# Mutating a minibinder against the molybdopterin synthase catalytic subunit

Target sequence: MAVSIQTEPFDPGAETNAFLLANAGAGAAVTFTGLVRSQPEDPIGALILECYPELAINQVTAMIEQAVVRFGLIRAKVIHRYGTLRPGEPIVQVMALAPHREAAFQGAEFLMDYLKTDAPFWKQEETPDGTRWVDAKSQDDAAKARWE

Starting binder sequence: QEAEMELLSFLTRLAKRHPKVRRLIIKFIKKLAEALASGKADLSDDVYREFRDRLKRMERSGDLDFDELKEEFRDFFRKYLGISDAEFDAMINQ

All structures and binding effects described here come from computation, not from experiment.

## Round 1: arginine 22 to phenylalanine, lysine 30 to leucine

Q: In the binder's second helix, Arg22 touches the target's Trp133 and forms a salt bridge with Asp135, while Lys30 pairs with the target's Glu50 and rests on Tyr52. What happens when both become hydrophobic?

A: The calculation disfavors the pair, and the starting design remains the current lead. No reliable binding pose emerges. Losing the salt bridges may matter, but neither mutation can be singled out.

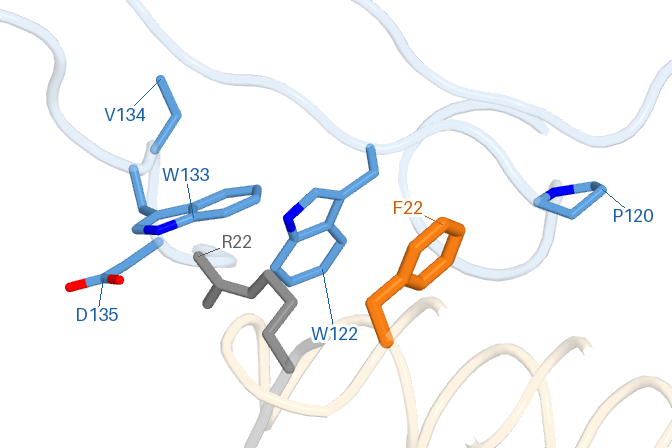
Arginine 22 to phenylalanine near the target's Trp133 and Asp135, with the old side chain gray, the new one orange and target residues blue. In every panel, a dashed line is a polar contact in that particular model; the description keeps to bonds found in a majority of the models.

## Round 2: lysine 30 to glutamine

Q: The binder's Lys30 contacts the target's Glu50 and Tyr52. How does a neutral, polar replacement fare?

A: Predicted binding is essentially unchanged, so lysine stays. Gln30 keeps the Tyr52 contact without the salt bridge, suggesting that this charge pair contributes little.

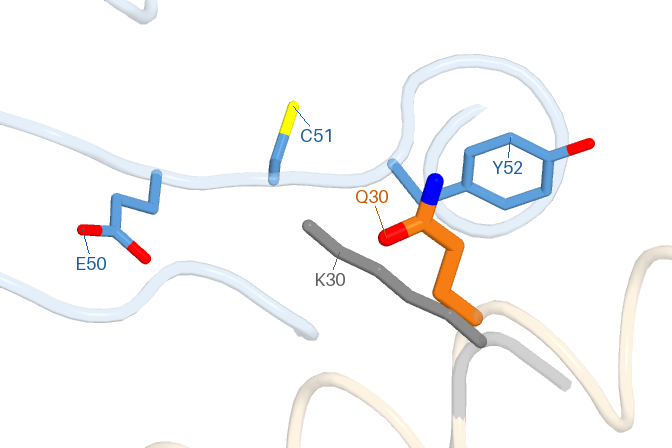
Lysine 30 to glutamine, with the target's Glu50 and Tyr52.

## Round 3: leucine 8 to tyrosine, arginine 13 to glutamate, arginine 22 to lysine

Q: In the binder's first helix, Leu8 touches the target's Leu55, and Arg13 pairs with Asp118 near the target's like-charged Lys144. Binder Arg22 meets the target's Trp133 and Asp135. What does changing all three do?

A: The combination is predicted to weaken binding and is dropped. The model cannot place this binder with confidence. Glu13 could repel Asp118, although the other mutations may share the blame.

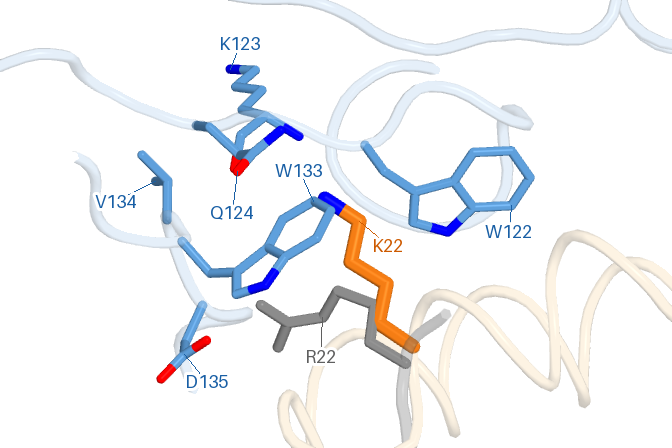
Arginine 22 to lysine, laid onto the earlier design's pose, near the target's Trp133 and Asp135.

## Round 4: methionine 5 to phenylalanine

Q: Met5, early in the binder's first helix, lies against Ala62 on a target helix. What does an aromatic ring do here?

A: It is predicted to strengthen binding, and this variant becomes the current lead. Phe5 touches the target's Gln59 and Met63 as well as Ala62, so the flat ring probably covers this patch more fully. Elsewhere, binder Arg13 gains a salt bridge to the target's Asp141, while binder Lys30 loses its bridge to Glu50.

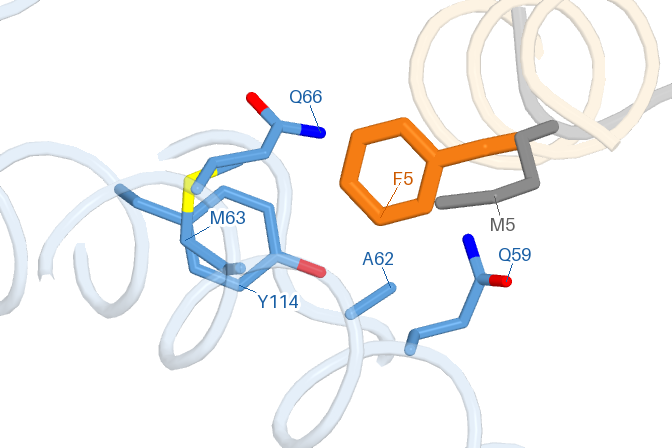
Methionine 5 to phenylalanine, with the target's Gln59, Ala62 and Met63.

## Round 5: serine 9 to lysine, arginine 22 to histidine

Q: The binder's Ser9 sits against the target's Asp118, and its Arg22 against Trp133 and Asp135. How do lysine and histidine compare?

A: Together they are disfavored by the calculation and are set aside. Lys9 merely grazes the target's Gln59 and does not pair with Asp118. His22 hydrogen-bonds to the target's Glu50 and touches Trp122 and Trp133, but lacks the Asp135 salt bridge. The new contacts apparently fail to repay those lost.

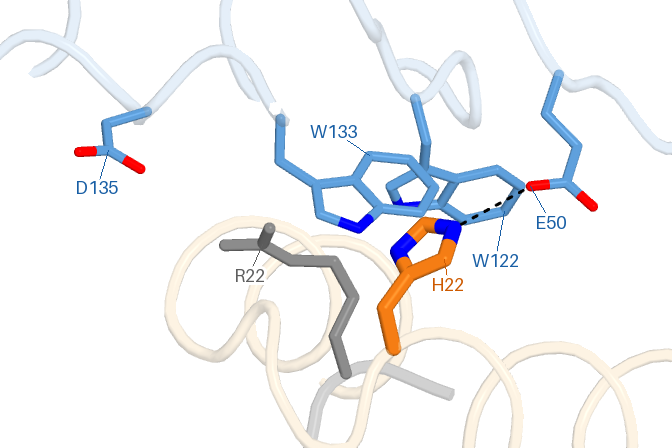
Arginine 22 to histidine, with the target's Glu50, Trp122, Trp133 and Asp135.

## Round 6: lysine 16 to serine

Q: Lys16, in the binder's first helix, lies on the target's Trp122 and hydrogen-bonds to the backbone of Thr117, Ala119 and Phe121. What is the effect of a short polar residue?

A: Binding is predicted to weaken, so lysine is retained. Ser16 only brushes the target's Trp122, Asp135 and Ala136. It is probably too short to reach the backbone oxygens that accept hydrogen bonds from lysine's amino group.

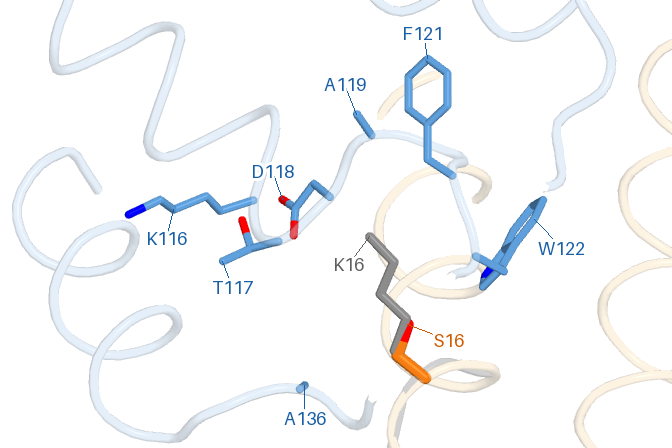
Lysine 16 to serine, with the target's Thr117, Ala119, Phe121 and Trp122.

## Round 7: serine 9 to alanine, threonine 12 to serine, arginine 22 to glutamine

Q: Binder Ser9 touches the target's Asp118. Binder Thr12 contacts Asp118, Pro120 and Trp122, hydrogen-bonding to the last through its own backbone. Binder Arg22 meets the target's Trp133 and Asp135. How do three smaller residues fare?

A: The calculation disfavors the set, leaving the current lead in place. With no dependable pose, the contacts cannot show which mutation is responsible.

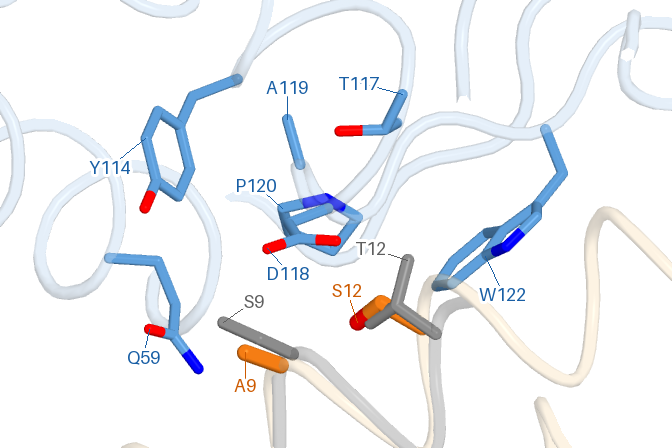
Threonine 12 to serine and serine 9 to alanine, near the target's Asp118, Pro120 and Trp122.

## Round 8: isoleucine 26 to valine

Q: Ile26, in the binder's second helix, nestles against the target's Tyr52 and Trp122. What does removing one carbon do?

A: Valine is predicted to weaken binding and is not kept. It touches the same aromatic residues, so the contacts alone do not explain the result. Looser packing is a plausible cause.

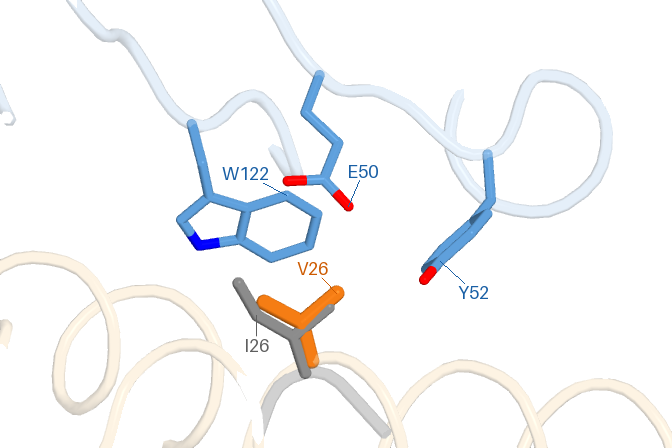
Isoleucine 26 to valine, with the target's Tyr52 and Trp122.

## Round 9: alanine 37 to phenylalanine

Q: Ala37, further along the binder's second helix, has no consistent contact with the target. What follows from placing a large ring there?

A: The calculation shows no clear preference, and alanine stays. Phe37 reaches the target's Glu54, Leu55 and Asn58, but binder Phe5 shifts from Gln59, Ala62 and Met63 to Asn58. The gain and the loss may cancel.

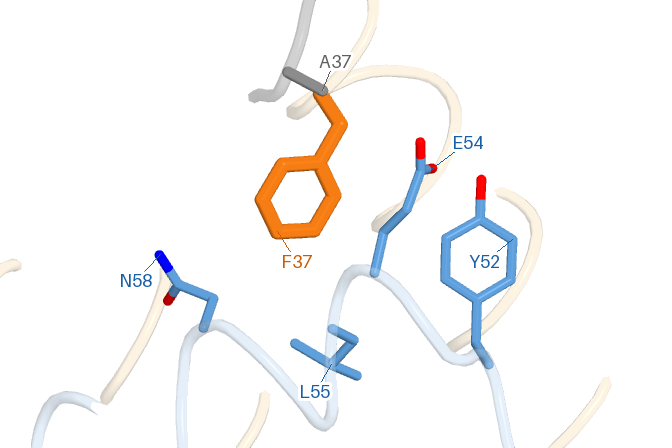
Alanine 37 to phenylalanine, with the target's Glu54, Leu55 and Asn58.

## Round 10: phenylalanine 5 to tryptophan

Q: The binder's Phe5 covers the target's Gln59, Ala62 and Met63. How does a larger aromatic compare?

A: Tryptophan is disfavored by the calculation, so Phe5 remains. Trp5 keeps those contacts and adds the target's Tyr114, yet binder Leu8 loses Gln59, binder Ile26 loses Tyr52, and binder Lys16 loses its hydrogen bond to Phe121. The extra bulk may nudge the binder out of position.

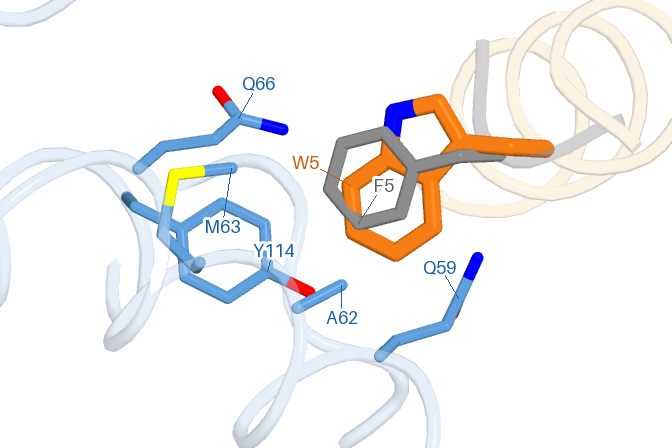
Phenylalanine 5 to tryptophan, with the target's Gln59, Ala62, Met63 and Tyr114.

## Round 11: arginine 13 to histidine, lysine 16 to glutamine, arginine 22 to methionine

Q: Binder Arg13 pairs with the target's Asp118 and Asp141, binder Lys16 grips the target backbone beside Trp122, and binder Arg22 meets Trp133 and Asp135. What happens with largely uncharged replacements?

A: Binding is predicted to weaken sharply, and the variant is discarded. No convincing pose is found. Stripping positive charge from opposite the target's aspartates is a likely cause, though the individual effects cannot be separated.

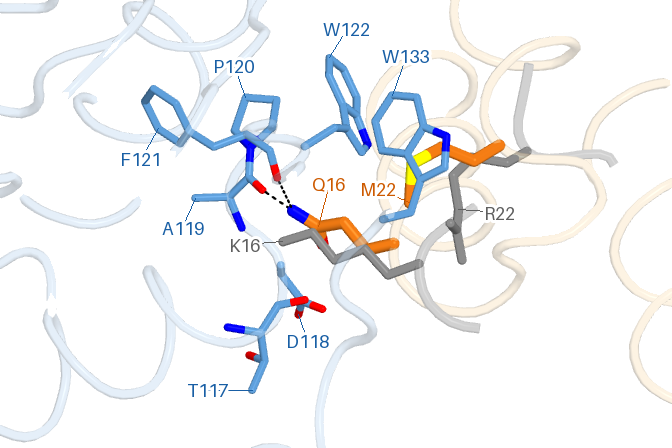
Lysine 16 to glutamine and arginine 22 to methionine, near the target's Thr117, Trp122 and Trp133.

## Round 12: threonine 12 to serine, lysine 30 to isoleucine

Q: The binder's Thr12 contacts the target's Asp118, Pro120 and Trp122, and its Lys30 now touches only Tyr52. How do serine and isoleucine fare together?

A: The calculation strongly favors them, making this the current lead. Ser12 keeps the Pro120 contact and the backbone hydrogen bond to Trp122, while Ile30 rests on Tyr52. Binder Lys16 gains contacts with the target's Thr117 and Ala136 but loses Phe121, and binder Arg13 loses Asp141.

A smaller residue 12 may let the helix settle better, and isoleucine may suit the tyrosine ring. Neither is tested alone, however, and both Ser12 and a hydrophobic residue 30 appear in earlier disfavored combinations that also replace Arg22.

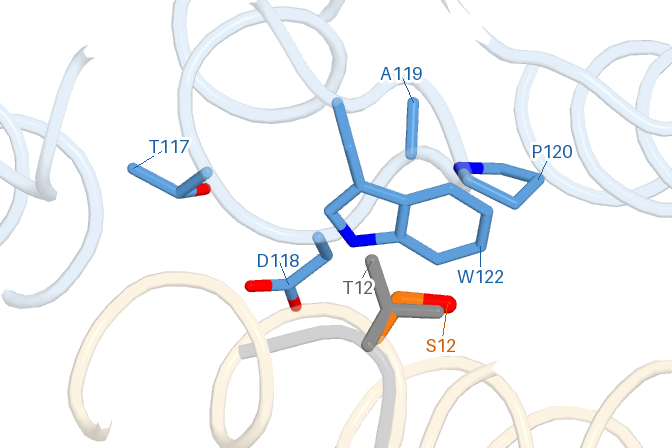
Threonine 12 to serine, with the target's Asp118, Pro120 and Trp122.

## Round 13: leucine 8 to phenylalanine

Q: In the current lead, binder Leu8 touches the target's Gln59. What does phenylalanine do in its place?

A: The mutation is predicted to strengthen binding and joins the current lead. Phe8 spans the target's Leu55 and Gln59, probably burying more hydrophobic surface. The similar Tyr8 in round 3 may have suffered from its hydroxyl or from the accompanying mutations.

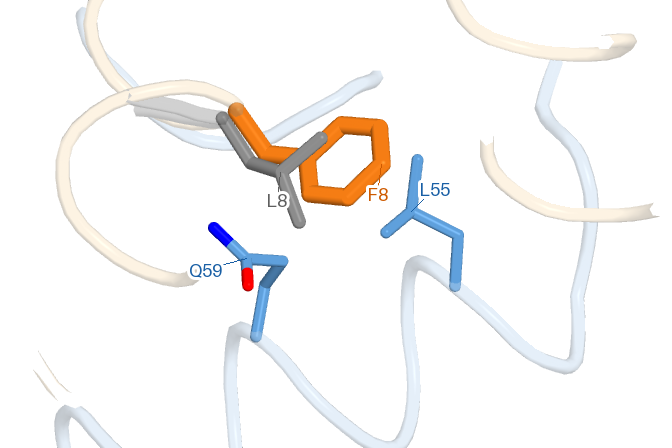
Leucine 8 to phenylalanine, with the target's Leu55 and Gln59.

## Round 14: phenylalanine 5 to leucine, arginine 22 to lysine

Q: Binder Phe5 now contacts the target's Gln59, Ala62, Met63, Gln66 and Tyr114, and binder Arg22 still meets Trp133 and Asp135. What comes of two chemically conservative swaps?

A: They are heavily disfavored by the calculation, and neither is kept. Leu5 reaches only Gln59 and Ala62, and Lys22 touches Trp133 without the Asp135 salt bridge. Binder Ser9 also loses a hydrogen bond to the target's Gln59, and binder Ser12 leaves Pro120. Shape and reach seem to matter beyond hydrophobicity and charge, though either mutation could dominate.

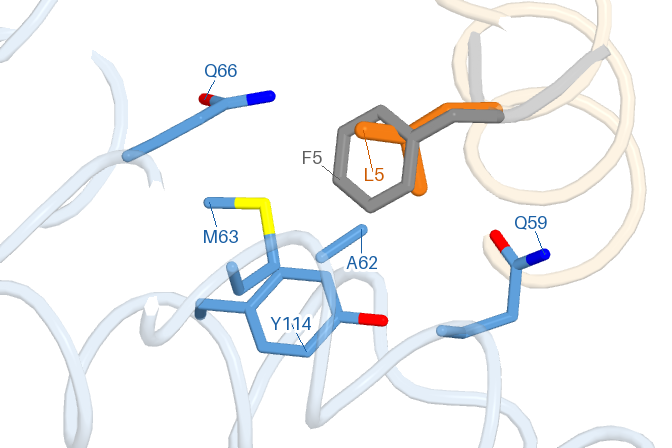
Phenylalanine 5 to leucine, with the target's Gln59, Ala62, Met63, Gln66 and Tyr114.

## Round 15: alanine 33 to glycine

Q: Ala33, in the binder's second helix, tucks against the target's Tyr52 and Leu55. What happens without its methyl group?

A: Weaker binding is predicted, so alanine stays. Gly33 scarcely reaches Tyr52 and loses Leu55. It probably leaves a gap and may also loosen the helix.

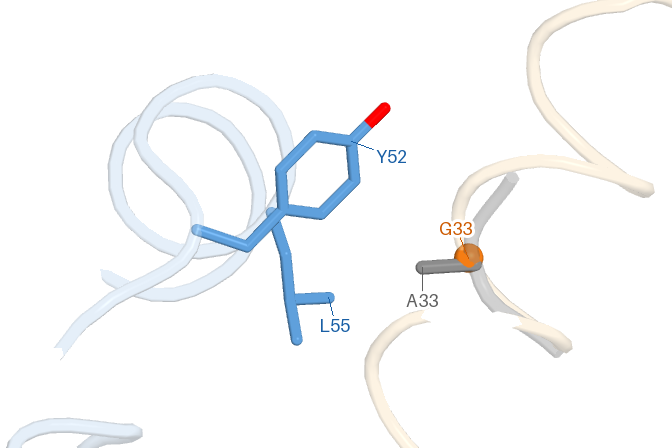
Alanine 33 to glycine, with the target's Tyr52 and Leu55.

## Round 16: glutamate 4 to glutamine, glutamate 34 to lysine, alanine 35 to glutamine

Q: Binder Glu34 touches the target's Tyr52, while binder Glu4 and Ala35 make no lasting contact with the target. How does this trio fare?

A: It is favored by the calculation and becomes the current lead. Lys34 still touches Tyr52, and neither glutamine engages the target, so the contacts do not explain the gain. A less negative binder may better suit a site bearing several acidic residues.

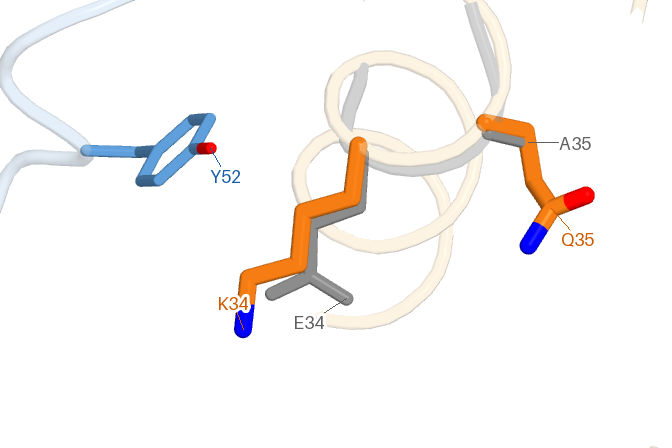
Glutamate 34 to lysine and alanine 35 to glutamine, with the target's Tyr52.

## What this target wants from a binder

The best design overall carries the mutations from rounds 4, 12, 13 and 16. It is predicted to bind far more strongly than the starting design, with a confidently modelled interface.

Final binder sequence: QEAQFELFSFLSRLAKRHPKVRRLIIKFIIKLAKQLASGKADLSDDVYREFRDRLKRMERSGDLDFDELKEEFRDFFRKYLGISDAEFDAMINQ

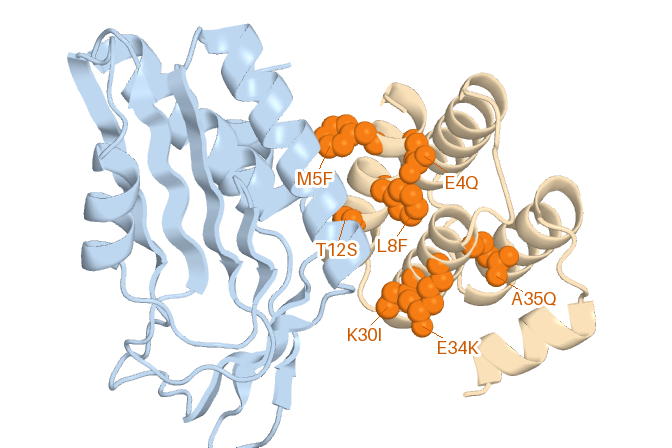
The final complex, with the target pale blue, the binder pale orange and side chains that differ from the start as orange spheres.

On the binder's first helix, the predictions favor phenylalanine at positions 5 and 8, covering the target's helical surface around Leu55, Gln59, Ala62 and Met63. Small serines at 9 and 12 lie against the target's Asp118 and Pro120, and the long Lys16 reaches the target's backbone beside Trp122.

On the second helix, they favor hydrophobic packing: Ile26 on the target's Trp122, Ile30 on Tyr52, and Ala33 against Tyr52 and Leu55. The support for Ile30 is shared with Ser12.

They also favor keeping binder Arg13 and Arg22 opposite the target's Asp118 and Asp135. Every variant replacing either is disfavored, although each carries other mutations too.

The predictions argue against tryptophan at binder position 5, against shortening residues 16, 26 or 33, and against assuming that extra contacts help when they displace existing ones.